# Reading a nanobody interface with a BrnT family toxin

The target, a BrnT family toxin from Pseudomonadota: MRDFEWSTALILEDDRFDYGECRYRAMGYIGNRLHVVVFTPRGDAVHVISFRKANKREVKNYDQETQS

The starting binder, a nanobody of 126 residues: QVQLQESGGGLVAAGGSLRLSCAASGNTDSIRVVGWYRQAPGKERELVASIMFTFLAYYADSVKGRFTISRDNAKNTVYLAMASLKPEDTAVYYCAAITRRLIRFPVEDEAEYDYWGQGTQVTVSS

Structure prediction before any mutation:
């Protein structure tokens, strides 16, 4: 999680947990490999719910959403 | 609807410090990004710093190392701490907010910001 490239990440507010907490999905690179992290912000930190390498469809969607 | 109000501007000597505040009211749960823009006379408005969550920050090269953006969600307020101020920092400073849910941070295009404050003047004397 430390090497996650926030500067090129695509971040979506996804849904809410019980008790009103928001869940976020960020697609971003670690090195040359795109990853997907699902997290909720808590204070000055994040609580990671899931973290994995992106699949082929997710890489394609990331490329489409980040084309300028 | 979101309302933004800047405060903390003023006159300060070069090398001095100042802290701007951007207080948000209304539908503040919808705010995803808060940015500080500035506009000097005769110049285009430029993004100075922006923040998403409490930890993800962007700074323009001209202010890196001198300015710090921070966010207090309990107070719905974003701060811009400005240190080592220079005469070229003289400008009207605006806070602006983005409310859409999908973000490619940082967002530099001012047209993407949905809500704007009225601005606060910062004047740095030499």

The site includes the target's stretch from Trp6 to Asp15, which is largely strand. It also takes in Tyr24, Phe39, Pro41 and Gly43 to Val46, along with the helical residues Tyr62, Glu65 and Thr66. Every structure and binding outcome here is computed, not measured.

Each trial modifies the incumbent, the best design so far, and is compared with it. Replacements are always in the binder, which is numbered sequentially and not by an antibody scheme.

## Trial 1

Q: In CDR3, Arg101 touches and hydrogen-bonds to target Glu13, while Pro106 grazes target Ser7. What do Arg101→Lys and Pro106→Asp do together?

A: Predicted binding is about unchanged, and the incumbent stays. Lys101 keeps the backbone pairing with Glu13 and gains a salt bridge to target Asp15, while Asp106 still only grazes Ser7. CDR2 trades some contacts for others, so gains and losses may cancel.

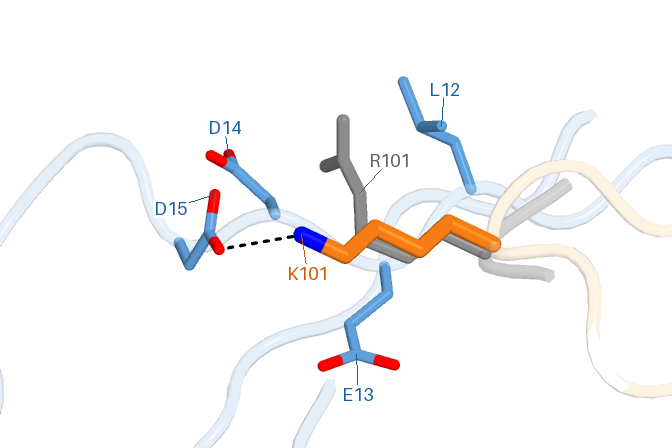
Arg101→Lys beside target Leu12 to Asp15, with the old side chain gray, the new one orange and target residues blue. The close-ups each come from a single predicted structure, whose polar contacts are dashed; the text follows the consensus of the predictions, so the two can differ.

## Trial 2

Q: Met52 in CDR2 rests against target Ile11. How does Met52→Ile fare?

A: It comes out far behind in the prediction, with no reliable placement on the target. Both residues are hydrophobic, but isoleucine branches near the backbone and may lack methionine's flexible reach.

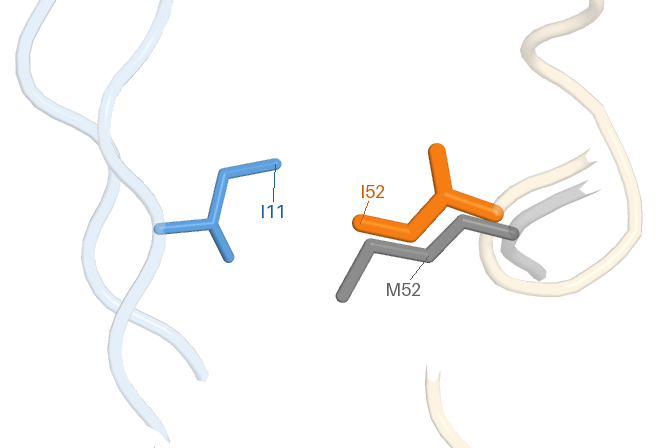
Met52→Ile beside target Ile11.

## Trial 3

Q: Phe105 in CDR3 only brushes target Trp6, Ser7 and Ala9. What follows from Phe105→Trp?

A: The replacement is predicted to strengthen binding and is carried forward. Trp105 forms a backbone hydrogen bond with Ala9. Binder Pro106 settles against Ser7 and Arg101 gains a salt bridge to target Asp15, though binder Phe55 leaves Trp6. The larger ring probably helps seat CDR3 along the target strand.

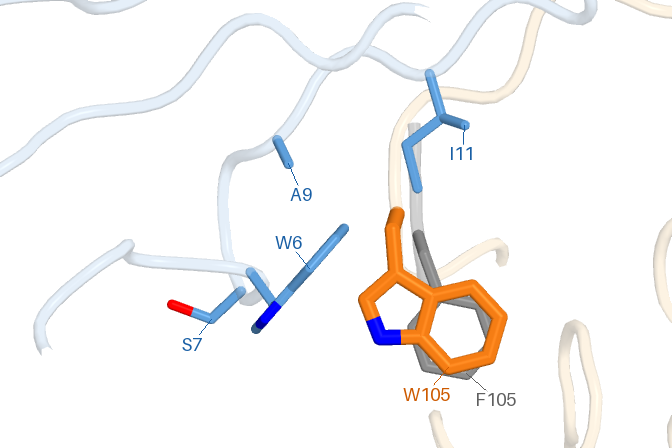
Phe105→Trp with target Trp6, Ser7, Ala9 and Ile11.

## Trial 4

Q: Arg104 touches target Thr66 and hydrogen-bonds to its backbone. What happens with Arg104→Tyr?

A: This variant comes out ahead in the prediction and becomes the incumbent. Tyr104 gives up that hydrogen bond but contacts both target Thr8 and Thr66, and binder Trp105 adds a backbone bond to Thr8. A flat ring spanning strand and helix may steady the loop.

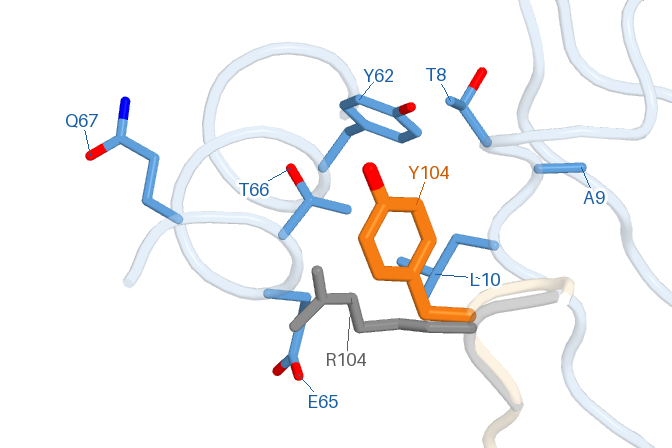
Arg104→Tyr among target Thr8, Leu10, Tyr62 and Thr66.

## Trial 5

Q: Leu102 lies against target Leu10, Leu12 and Glu65. Where does Leu102→Ile leave the design?

A: Behind in the prediction, so leucine stays. Ile102 retains only Leu10, and binder Arg101 loses its packing against target Glu13. The two side chains are isomers, which points to shape as the cause.

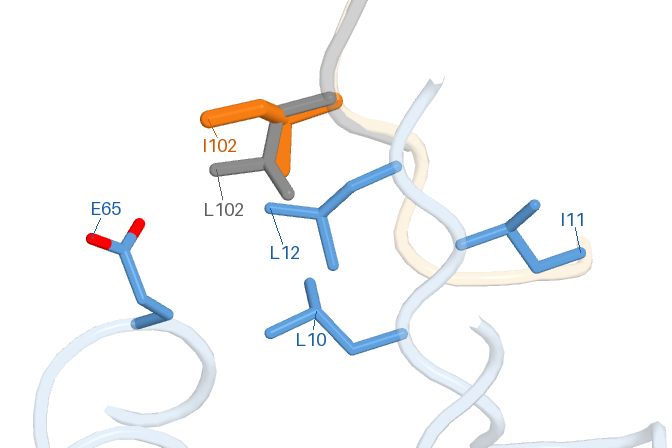
Leu102→Ile with target Leu10, Leu12 and Glu65.

## Trial 6

Q: Phe53 in CDR2 sits among target Ile11, Tyr24, Phe39 and Pro41. What does Phe53→Trp do?

A: The prediction is roughly level, and phenylalanine is kept. Trp53 holds those partners, reaches target Trp6 and hydrogen-bonds to Tyr24, while binder Phe55 also gains contacts. The patch seems to have room for a larger ring, but the extra contacts bring no clear benefit.

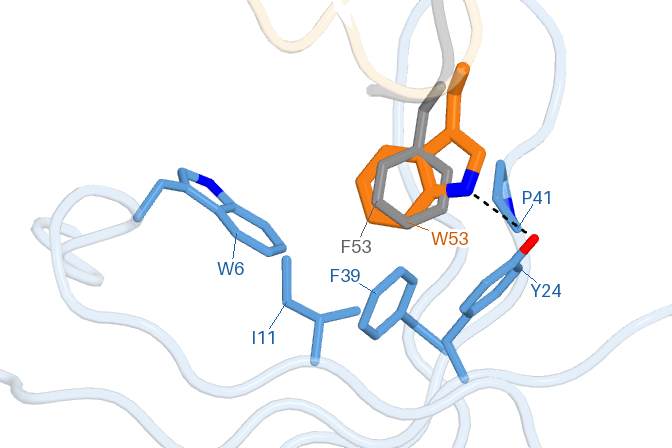
Phe53→Trp with target Trp6, Ile11, Tyr24, Phe39 and Pro41.

## Trial 7

Q: Trp105 now touches target Trp6 and pairs its backbone with target Thr8 and Ala9. What is the effect of Trp105→His?

A: It is predicted to weaken binding sharply, and the complex can no longer be modelled with confidence. Histidine has the same backbone groups, so its smaller, more polar ring presumably fails to hold them in place.

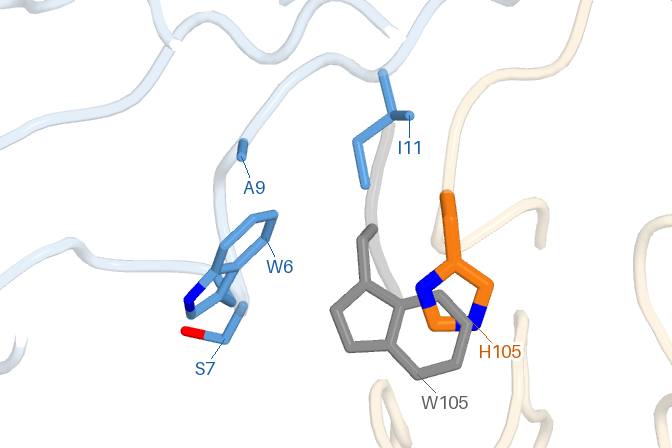
Trp105→His with target Trp6, Ser7, Ala9 and Ile11.

## Trial 8

Q: Phe55 in CDR2 contacts target Val46, and Arg101 lies against target Glu13, pairing with its backbone. How do Phe55→Tyr and Arg101→Trp fare together?

A: They fall far behind in the prediction and yield no dependable binding arrangement. An added hydroxyl near Val46 could be costly, as could losing a positive charge near acidic residues. This pair cannot separate the two.

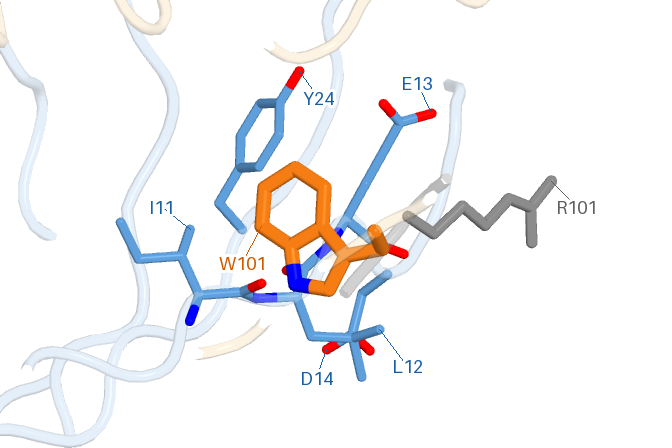
Arg101→Trp, overlaid on the incumbent's pose, with target Ile11 to Asp14 and Tyr24.

## Trial 9

Q: Arg32 in CDR1 forms a salt bridge with target Glu13, while Tyr58 in CDR2 has no lasting target contact. What comes of Arg32→Lys with Tyr58→Asn?

A: The pair is predicted to strengthen binding, and both replacements enter the incumbent. Lys32 keeps the salt bridge and also nestles against Glu13, while Asn58 makes no lasting contact either. Lysine may fit more closely, but an indirect effect of Asn58 is also possible, so neither earns sole credit.

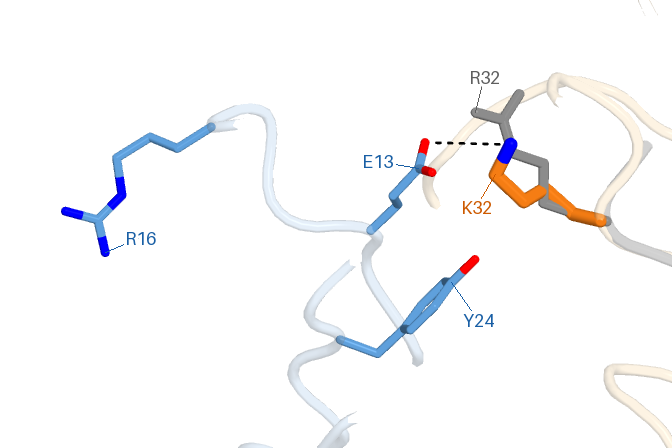
Arg32→Lys with target Glu13, Arg16 and Tyr24.

## Trial 10

Q: Phe53 still meets target Ile11, Tyr24, Phe39 and Pro41. What about Phe53→Tyr?

A: The design comes out far behind in the prediction. Tyr53 keeps the same partners, binder Phe55 gains some, and Arg101 loses its packing against target Glu13. These contacts do not explain so large a drop. Since tryptophan is tolerated, a poorly accommodated hydroxyl is a likelier cause than bulk.

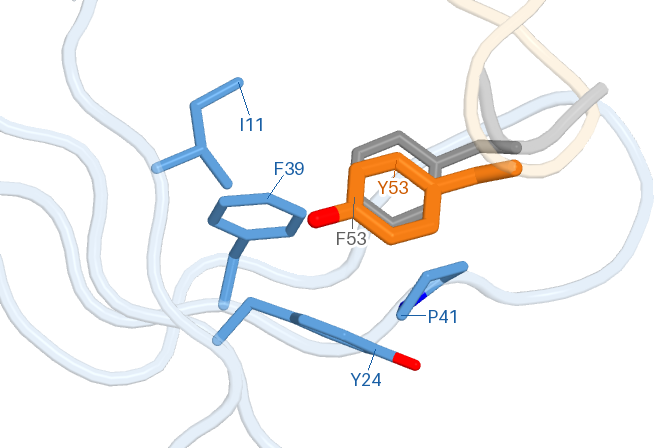
Phe53→Tyr with target Ile11, Tyr24, Phe39 and Pro41.

## Trial 11

Q: With Phe55 against target Val46 and Arg101 hydrogen-bonded to target Glu13, what do Phe55→Ile and Arg101→Tyr do?

A: Predicted binding weakens greatly, and no trustworthy pose emerges. As in trial 8, the design loses both a phenyl ring and a positive charge. Either loss, or both, could be responsible.

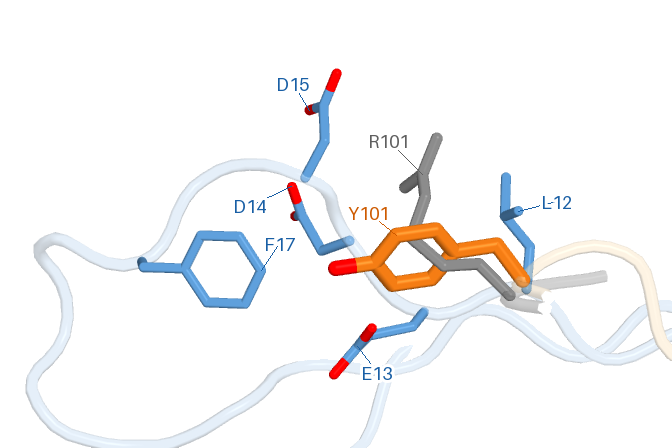
Arg101→Tyr, overlaid on the incumbent's pose, with target Leu12 to Asp15 and Phe17.

## Trial 12

Q: Tyr104 spans target Thr8 and Thr66. What happens with Tyr104→Val?

A: Valine is predicted to weaken binding and is not kept. It touches only Thr66, and the backbone bond from binder Trp105 to Thr8 disappears. It is probably too small to span the two target residues.

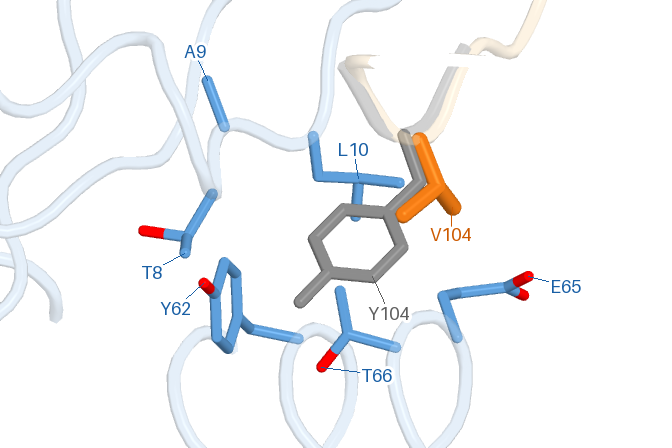
Tyr104→Val among target Thr8, Leu10, Tyr62 and Thr66.

## Trial 13

Q: Leu56 in CDR2 touches target Trp6, and Pro106 touches target Ser7. How does the combination of Leu56→Phe and Pro106→Asn perform?

A: It lands far behind in the prediction. Phe56 adds contacts with target Ile11, Phe39 and Val46, and Asn106 hydrogen-bonds to the Ser7 backbone. However, binder Phe53 loses Ile11, and both Lys32 and Arg101 lose packing against target Glu13. The new ring may crowd its neighbors, or the loop may loosen without proline.

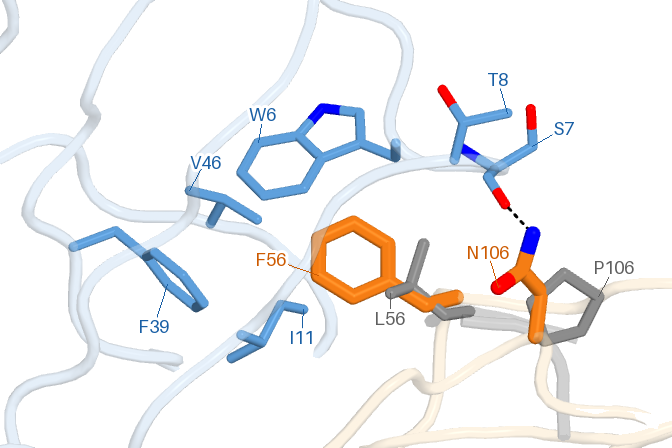
Leu56→Phe and Pro106→Asn with target Trp6, Ser7, Ile11, Phe39 and Val46.

## Trial 14

Q: Tyr104 remains in contact with target Thr8 and Thr66. With Lys32 and Asn58 now present, what does Tyr104→Arg do?

A: The reversal comes out behind in the prediction. Arg104 recovers its hydrogen bond to the Thr66 backbone, but it misses Thr8, and binder Trp105 loses its bond there too. This mirrors trial 4 and suggests that engaging Thr8 is worth more.

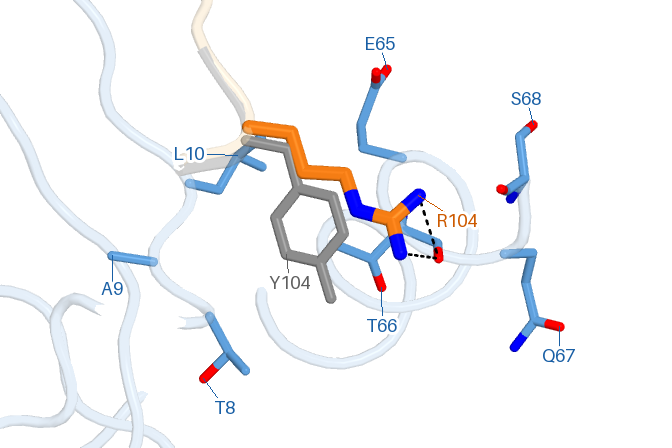
Tyr104→Arg with target Thr8, Leu10, Glu65 and Thr66.

## Trial 15

Q: Leu56 leans on target Trp6. What is the result of Leu56→Lys?

A: A large predicted weakening of binding, with no convincing docked structure. Lysine can pair favorably with aromatic rings, but here it probably brings a charge into a spot better suited to a compact hydrophobic group.

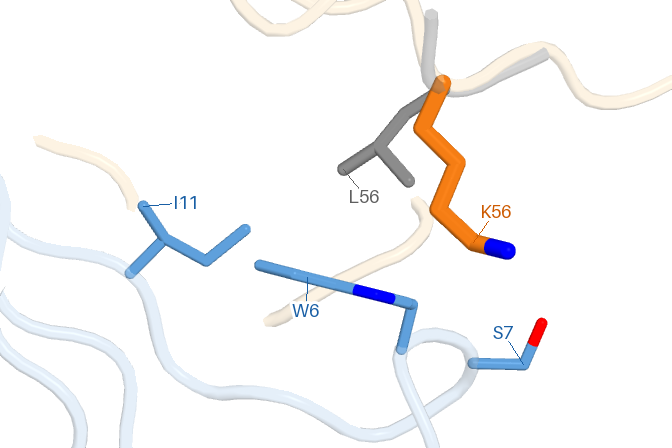
Leu56→Lys, overlaid on the incumbent's pose, with target Trp6, Ser7 and Ile11.

## Trial 16

Q: Leu102 contacts target Leu10 and Leu12. How does Leu102→Trp compare?

A: It comes out behind in the prediction. Trp102 keeps both partners, but binder Arg101 loses its packing against target Glu13, just as with isoleucine. Leucine's shape may be what lets its neighbor sit properly.

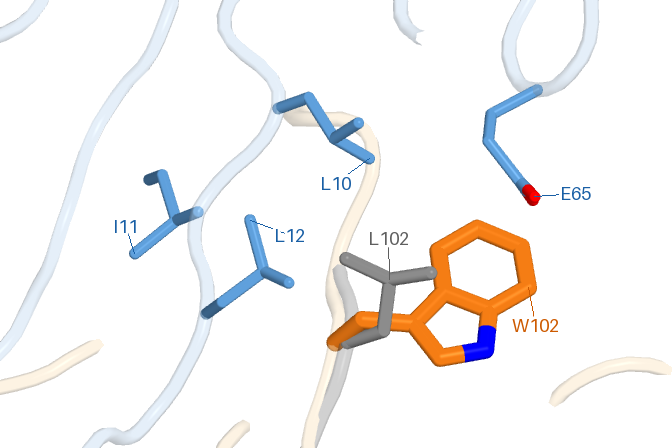
Leu102→Trp with target Leu10, Leu12 and Glu65.

## Trial 17

Q: Phe55 lies against target Val46. What does Phe55→His do?

A: It is predicted to weaken binding severely, leaving the binder's placement uncertain. Because this replacement comes alone, it shows that position 55 is sensitive in the model despite its sparse contacts. A more polar ring probably suits this hydrophobic surface poorly.

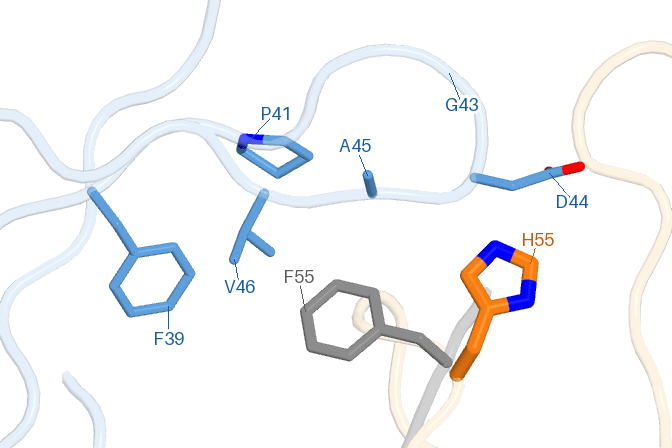
Phe55→His with target Phe39, Pro41 and Gly43 to Val46.

## What this target wants from a binder

The best design is the incumbent from trial 9: QVQLQESGGGLVAAGGSLRLSCAASGNTDSIKVVGWYRQAPGKERELVASIMFTFLANYADSVKGRFTISRDNAKNTVYLAMASLKPEDTAVYYCAAITRRLIYWPVEDEAEYDYWGQGTQVTVSS

It carries Arg32→Lys, Tyr58→Asn, Arg104→Tyr and Phe105→Trp. It comes out far ahead of the start in the prediction, with a confidently modelled interface.

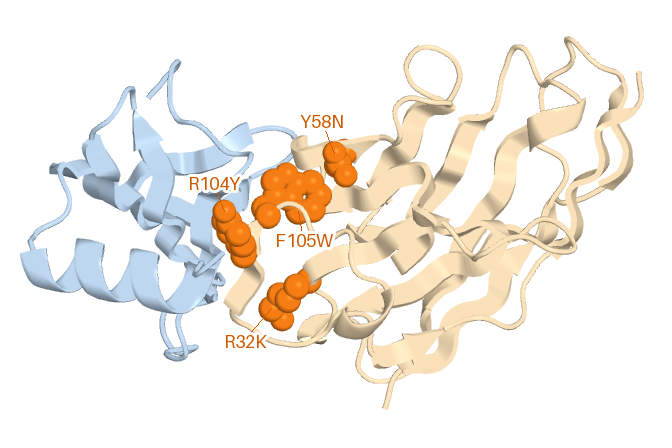
The whole final complex, with the target pale blue, the binder pale orange and side chains that differ from the start as orange spheres.

The predictions favor a CDR3 that pairs with the target's backbone: binder Arg101 with Glu13, Ile103 with Ile11, and Trp105 with Thr8 and Ala9. The preferred side chains along it are leucine at 102 against target Leu10 and Leu12, tyrosine at 104 between Thr8 and Thr66, and tryptophan at 105 against Trp6.

In CDR2 they favor hydrophobic side chains: methionine at 52, phenylalanine or tryptophan at 53, phenylalanine at 55 and leucine at 56. These cover target Trp6, Ile11, Tyr24, Phe39, Pro41 and Val46, while binder Thr54 hydrogen-bonds to target Gly43 and Asp44. Positive residues at binder positions 32 and 101 appear to suit target Glu13, though neither charge is tested in isolation.

The predictions argue against added polarity of the kind in Tyr53, His55, Lys56 or His105 of the binder. They also disfavor isoleucine at 52, isoleucine or tryptophan at 102, and valine or arginine at 104. Extra contacts alone do not improve predicted binding, and the favored designs preserve both the backbone pairing and the hydrophobic fit.